Researcher: Which surface does the binder cover on this target, a TerB family tellurite resistance protein from Corallococcus?

The target sequence is MVTPSNPDSHFHIEVIKLLLQVATSDDRVTREEIEQIIDTARGFSVPLSELTALTQCLQEGKPLPPPNVTVLRENPTAVLEAVHALIARDGHIHEAEIEMTRQIRAMLGVTP

The starting 79-residue minibinder is SEEEQILRMLEENEKLVNEQIEKIKKAARSGSPEERERVRRRSRRFLALLKIIRGDLKGEDAEIVERLIERLEAAEAAQ

Predicted starting complex, target first:
């Protein structure tokens, strides 16, 4: 595993935390959505230890660690690309996709 | 700058909270059960994001977000 201070790994871990928080924010999260996020994390080469910790939280119903928003704000384009890739794979609910994007853009402090 | 980014974030989040509250009220007045459930799910997601934002901020900025959270929670409870 690369060191915890590696910028690419550090950023991608925080993106995955964000995606998981969004996916689990209501009672109707699907296993497919969770699996898609985990597949994305593997594509980013997020360390297995971090993925195992997040997966254990999900399995045990424990609170997920919150993402570091300051880190996310350093590259809002990459955050939005990750969100769009997840939404595009789902293919559902056109209005919900627009609203989620607006909320995440607001969190990042970027223009609509 | 970071200050401009935070200000923009706060302004946009207030706008989105106001919009969501209006959606909650509209769904309560005239929404189908399915529409009311969709609005509730979206409110839960938005609250999760606001709480993440609150945890990232300090002092007066965090208090502003706390009040936004309280407004949205109150709107959900009134329905």
């Amino acid at each position: 595993m690369v060191t915890p201070s590696n910028p690419d790994s550090h950023f991608h871990i925080e993106v995955i935390k964000l995606l998981l928080q969004v996916a689990t924010s209501d009672d109707r999260v699907t296993r497919e959505e969770i699996e898609q996020i985990i597949d994305t994390a593997r594509g980013f080469s997020v360390p297995l230890s971090e993925l195992t910790a997040l997966t254990q939280c999900l399995q045990e119903g424990k609170p997920l660690p919150p993402p570091n928003v300051t880190v996310l704000r350093e590259n809002p384009t990459a955050v939005l690309e990750a969100v769009h890739a997840l939404i595009a794979r789902d293919g559902h609910i056109h209005e919900a996709e627009i609203e989620m994007t607006r909320q995440i853009r607001a969190m990042l402090g970027v223009t609509p | 700058s970071e200050e401009e980014q935070i200000l923009r974030m706060l302004e946009e989040n207030e706008k989105l909270v106001n919009e969501q509250i209006e959606k909650i009220k509209k769904a309560a007045r005239s929404g189908s059960p399915e529409e009311r459930e969709r609005v509730r799910r979206r409110s839960r997601r938005f609250l999760a994001l606001l709480k993440i934002i609150r945890g990232d901020l300090k002092g007066e900025d965090a208090e502003i977000v706390e009040r936004l959270i309280e407004r949205l929670e109150a709107a959900e409870a009134a329905q």

Modeller: It covers a mostly helical face with hydrophobic patches, charged side chains and adjoining loops. All structures and effects on binding here come from computation, not experiment.

Researcher: Does Q5A/E19S make this a better binder?

Modeller: No, a worse one, by prediction. Binder Gln5 has no steady contact, but Glu19 forms a salt bridge with target Arg102, which serine cannot. The mutant has no reliable placement, so that explanation is tentative.

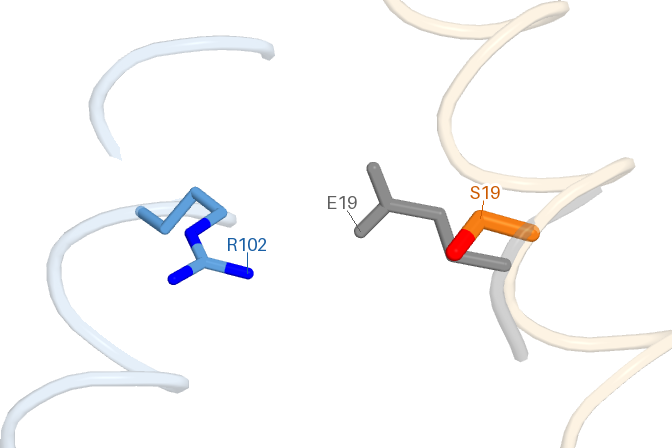
E19S beside target Arg102, with the old side chain gray, the new one orange and target residues blue. These views use one predicted model apiece and draw its polar contacts as dashes; a bond that most other predictions lack is treated as absent in the text.

Researcher: Does Q5E/E19Y favour binding or disfavour it?

Modeller: It strongly disfavours predicted binding. Tyrosine also removes the charge facing target Arg102, though the other swap may contribute. The complex is again uncertain.

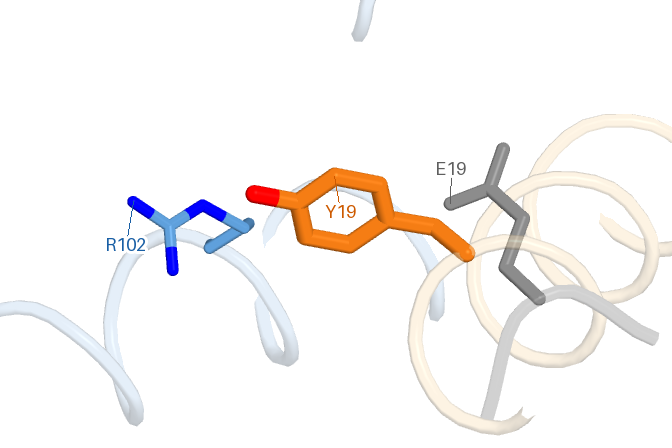
E19Y beside target Arg102.

Researcher: Is binding preserved in K23R/L49A?

Modeller: No, it's predicted to fall sharply, with no convincing pose. Arginine keeps the charge that pairs binder Lys23 with target Glu99, while alanine probably sacrifices Leu49's packing against target Gln103.

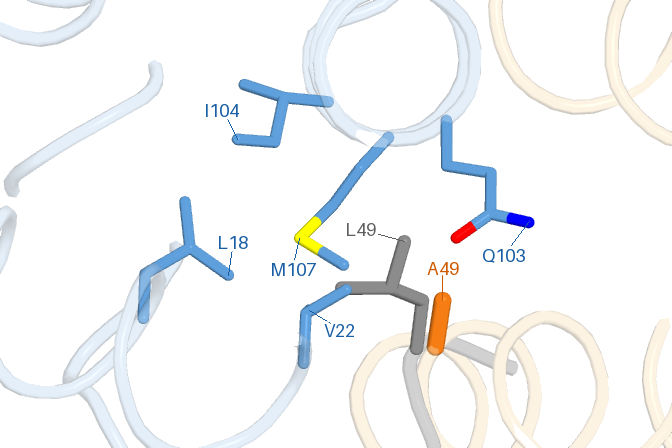
L49A among target Leu18, Val22, Gln103, Ile104 and Met107.

Researcher: Does E12M/F46Y improve the binder?

Modeller: Yes, the predictions say it does. Binder Glu12 rests against target Ala106 and Pro112, whereas methionine lies along Arg105, Ala106, Gly109 and Val110. A flexible, nonpolar chain plausibly suits that helix end. Tyr46 keeps phenylalanine's contact with target Gln103. Neither swap can take sole credit, and both carry forward as the best design so far.

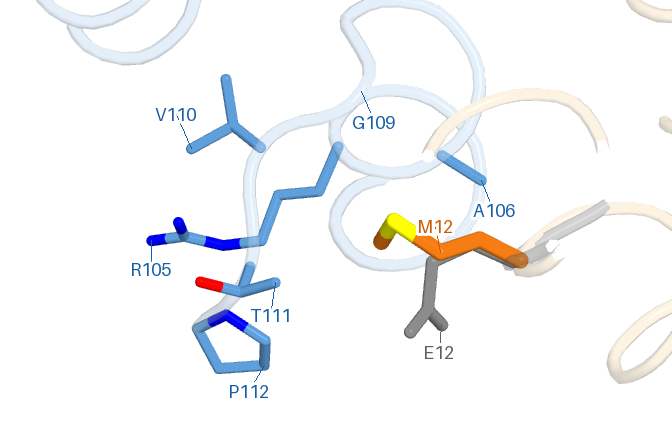
E12M beside target Arg105, Ala106, Gly109, Val110 and Pro112.

Researcher: Does L16S/D56F help binding or hinder it?

Modeller: It greatly hinders modelled binding, leaving the pose unresolved. Serine offers less surface than binder Leu16 for packing on target Arg102 and Gln103. Phenylalanine may be too bulky where binder Asp56 touches target Val69 and pairs with Arg73.

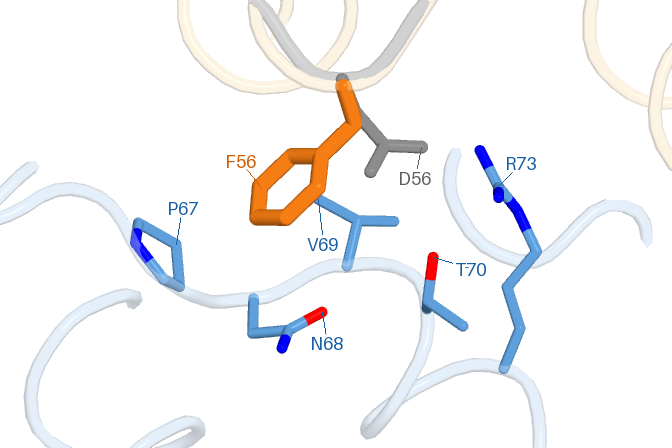
D56F laid onto the earlier pose, near target Val69 and Arg73.

Researcher: Does binding hold up in Q5N/K23E?

Modeller: No, a large drop is expected. Binder Gln5, which now touches target Arg73 and hydrogen-bonds to Leu108's backbone, becomes an asparagine contacting Arg73's backbone and Pro76 in a shifted pose. Binder position 23 loses its salt bridge to target Glu99, and the charge reversal may add repulsion.

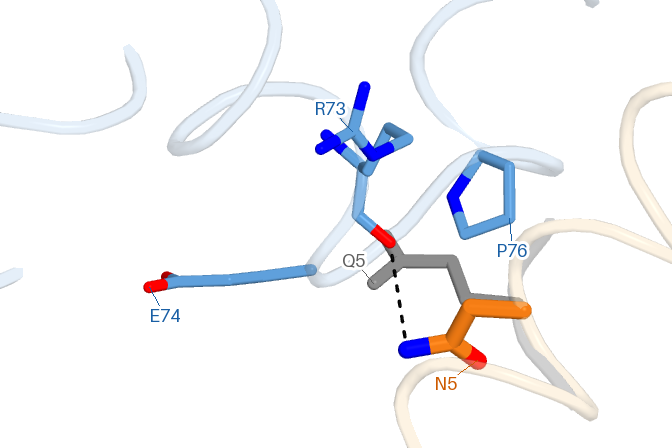
Q5N near target Arg73, Glu74 and Pro76, with the old binder laid onto the new pose.

Researcher: Is K23R/R45N a better binder?

Modeller: No, it's predicted to be far worse, without a dependable pose. Binder Arg45 packs on target Val22 and pairs with Glu33, and asparagine lacks its reach and charge. K23R appears in another losing mutant, so it is also suspect.

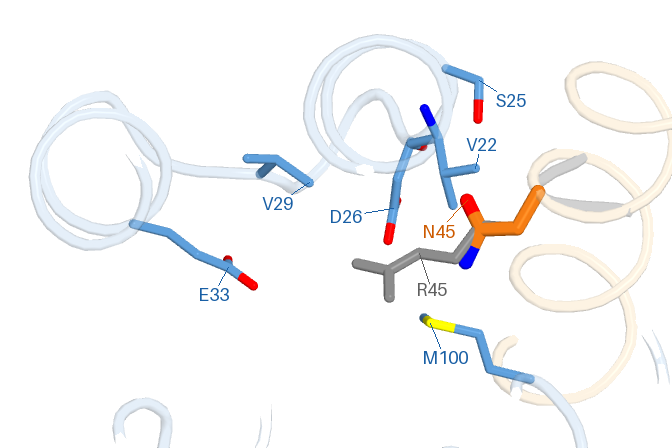
R45N laid onto the earlier pose, near target Val22, Glu33 and Met100.

Researcher: Does R44L/D56V favour binding?

Modeller: It heavily disfavours it in the model. Binder Arg44 hydrogen-bonds with target Ser25, and leucine's side chain cannot. Valine gives up the bridge to target Arg73 and tends to suit helices poorly. With no trustworthy pose, the cause stays open.

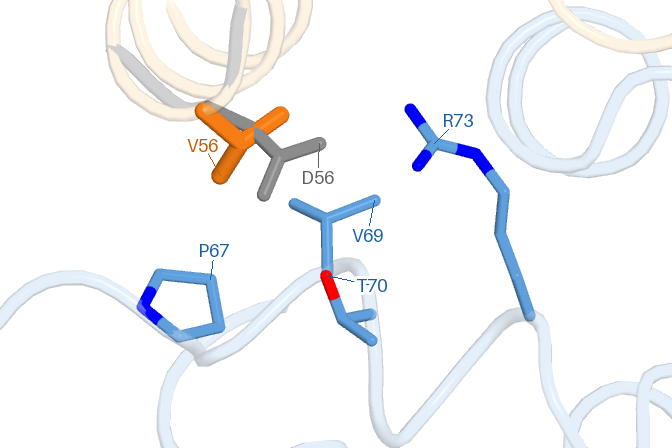
D56V laid onto the earlier pose, near target Val69 and Arg73.

Researcher: Is binding preserved with N13M/Y46D?

Modeller: No, predicted binding is much reduced, and the placement is unclear. Methionine cannot reproduce binder Asn13's hydrogen bond to the backbone of target Ala106, and aspartate replaces the ring lying on target Gln103. Either loss could matter.

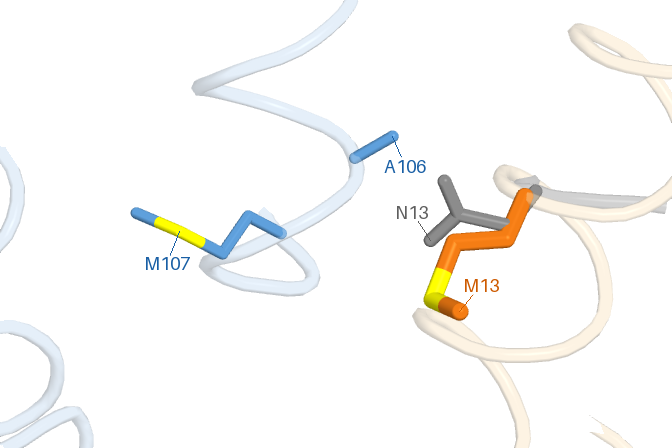
N13M laid onto the earlier pose, beside target Ala106 and Met107.

Researcher: Does R42A/I53L make a better binder?

Modeller: Yes, it does, computationally. Binder Arg42 packs on target Glu95 and Ala96; Ala42 instead makes a backbone hydrogen bond to Gln103. Binder Arg45 gains contacts with target Met100 and Gln103, perhaps because it has more room. Leu53 only grazes target Arg73 and Met107, where isoleucine packs on Met107. The swaps' effects can't be separated, and both join the best design so far.

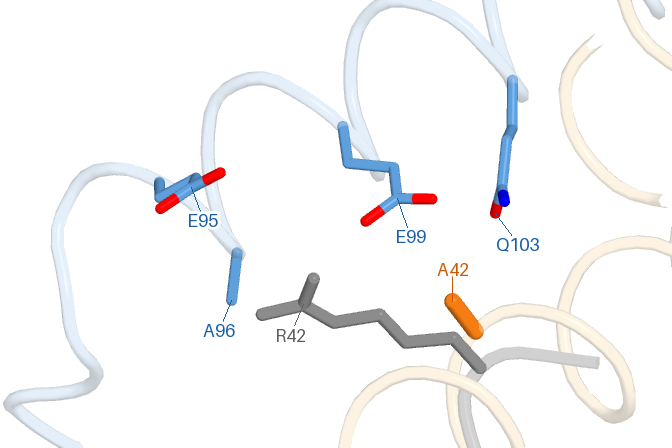
R42A near target Glu95, Ala96, Glu99 and Gln103.

Researcher: Does E37D/R41L favour binding or disfavour it?

Modeller: Neither, the prediction suggests. Binder Asp37 keeps glutamate's salt bridge to target Arg28 without its close approach to negative Asp26. Leu41 loses arginine's bridge to target Asp26 but packs on Asp26 and Arg28. Gains and losses may cancel, and neither swap is kept.

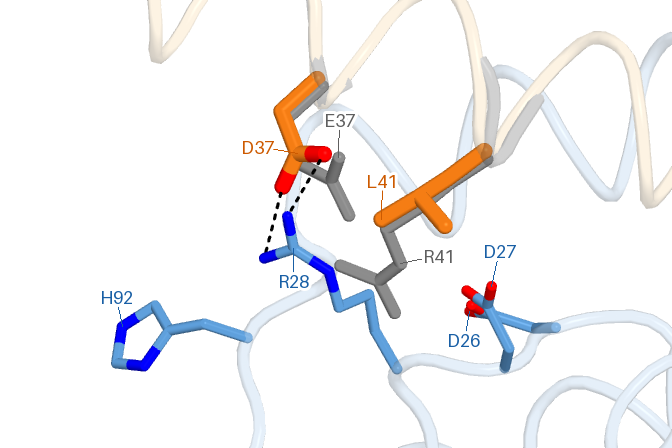
E37D and R41L beside target Asp26, Asp27, Arg28 and His92.

Researcher: Is binding maintained in E19Q/R44N?

Modeller: No, it's predicted to weaken greatly. Binder Gln19 loses the bridge to target Arg102, and Asn44 merely brushes target Ser25, whose backbone arginine hydrogen-bonds to. The pose shifts, and binder Arg45 loses its bond to target Gln103. These polar replacements seem to lack the necessary charge or reach.

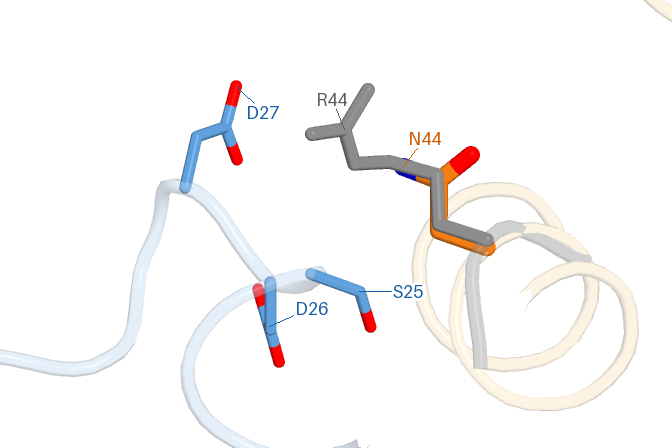
R44N beside target Ser25, Asp26 and Asp27.

Researcher: Does E19I/L49I improve the binder?

Modeller: No, it's modelled as much worse, with no settled pose. Binder position 19 again loses its charge. Leu49 now packs on target Gln103, Ile104 and Met107, and isoleucine's different branching may fit there poorly.

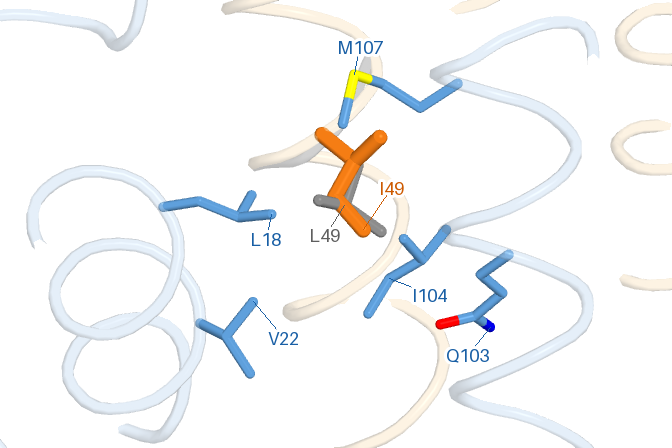
L49I laid onto the earlier pose, among target Val22, Gln103, Ile104 and Met107.

Researcher: Does E37V/D56V help or hinder binding?

Modeller: It hinders predicted binding severely. The valines remove the charges pairing with target Arg28 and Arg73 respectively, but the complex is too uncertain to show which swap matters.

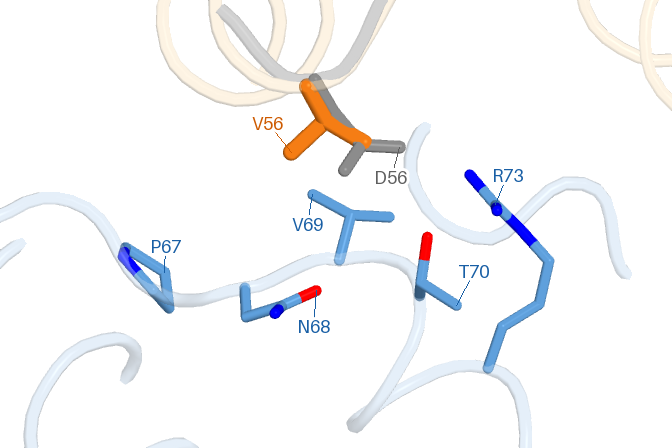
D56V laid onto the earlier pose, near target Pro67, Val69, Thr70 and Arg73.

Researcher: Is binding preserved in L16K/I52R?

Modeller: No, the expected loss is large, and no clear pose emerges. Binder Lys16 would bring positive charge beside target Arg102. Arg52 would put charge where isoleucine packs on target Gln21, Pro67 and Met107, a largely nonpolar patch.

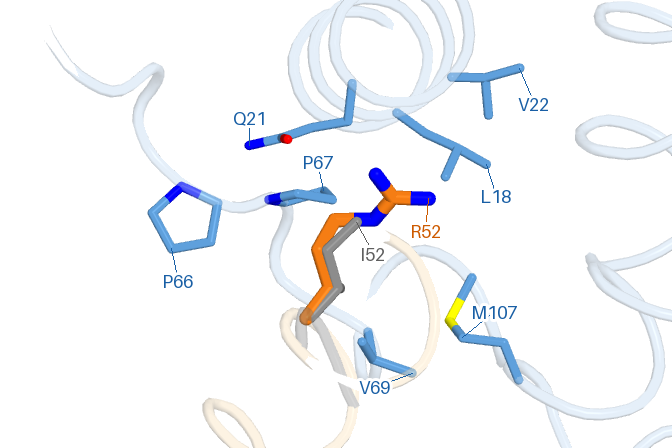
I52R laid onto the earlier pose, near target Gln21, Pro67 and Met107.

Researcher: Does L16W/D56S make a better binder?

Modeller: Yes, it's predicted to. Binder Trp16 packs on target Arg102 and Ala106, rather than leucine's Arg102 and Gln103; its broad ring plausibly suits arginine. Ser56 still touches target Val69 but loses the bridge to Arg73. Binder Glu19's bridge to target Arg102 also disappears, so neither pairing looks indispensable. Meanwhile, binder Arg41 gains target His92 and Glu95, and Leu49 gains Val22. Both swaps are kept, their separate contributions unknown.

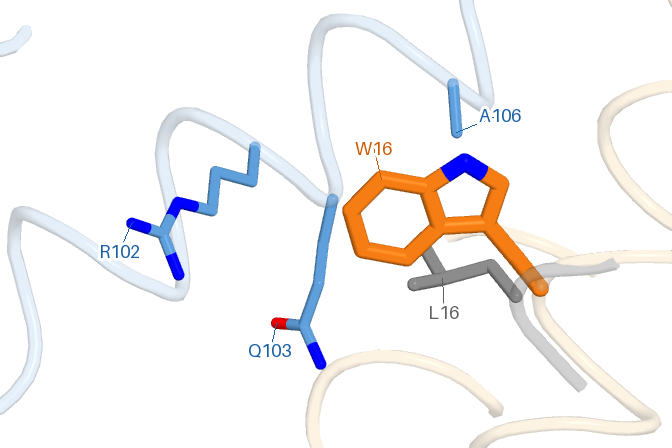
L16W beside target Arg102, Gln103 and Ala106.

Researcher: Which design is best overall?

Modeller: The one carrying E12M/L16W/R42A/F46Y/D56S together with I53L. It has a confidently modelled interface and is predicted to bind far better than the start.

Its sequence is SEEEQILRMLEMNEKWVNEQIEKIKKAARSGSPEERERVRRASRRYLALLKILRGSLKGEDAEIVERLIERLEAAEAAQ

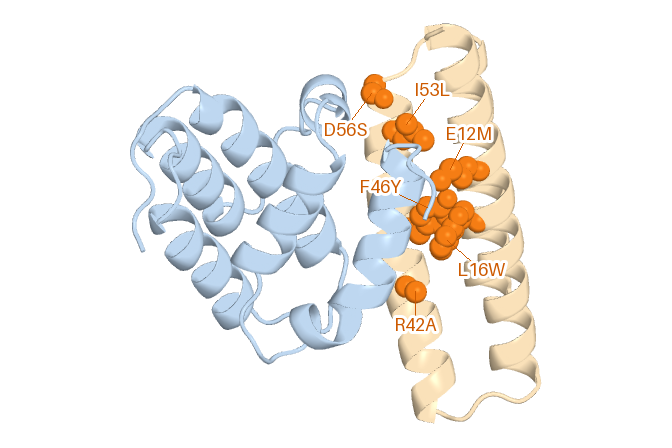
The final complex, with the target pale blue, the binder pale orange and side chains that differ from the start as orange spheres.

Researcher: What does this target want from a binder?

Modeller: The predictions favour hydrophobic packing bordered by polar contacts, though paired swaps make each preference an inference. On the binder's first helix, that means nonpolar Met12 against target Gly109 to Thr111, hydrogen-bonding Asn13 at Ala106, aromatic Trp16 on Arg102, and positive Lys23 facing Glu99.

On the second, they favour small residues at 42 and 56, a ring at 46 against target Gln103, and aliphatic Leu49, Ile52 and Leu53 across target Val22, Pro67, Ile104 and Met107. Long, charged Arg44 and Arg45 reach target Ser25 and Glu99 respectively, while an acid at binder position 37 meets target Arg28.

They argue against serine or lysine at binder position 16, charge at 52, valine or phenylalanine at 56, and replacing Lys23 or Leu49. Every mutant replacing Glu19 also fares worse, although the final contacts don't explain why.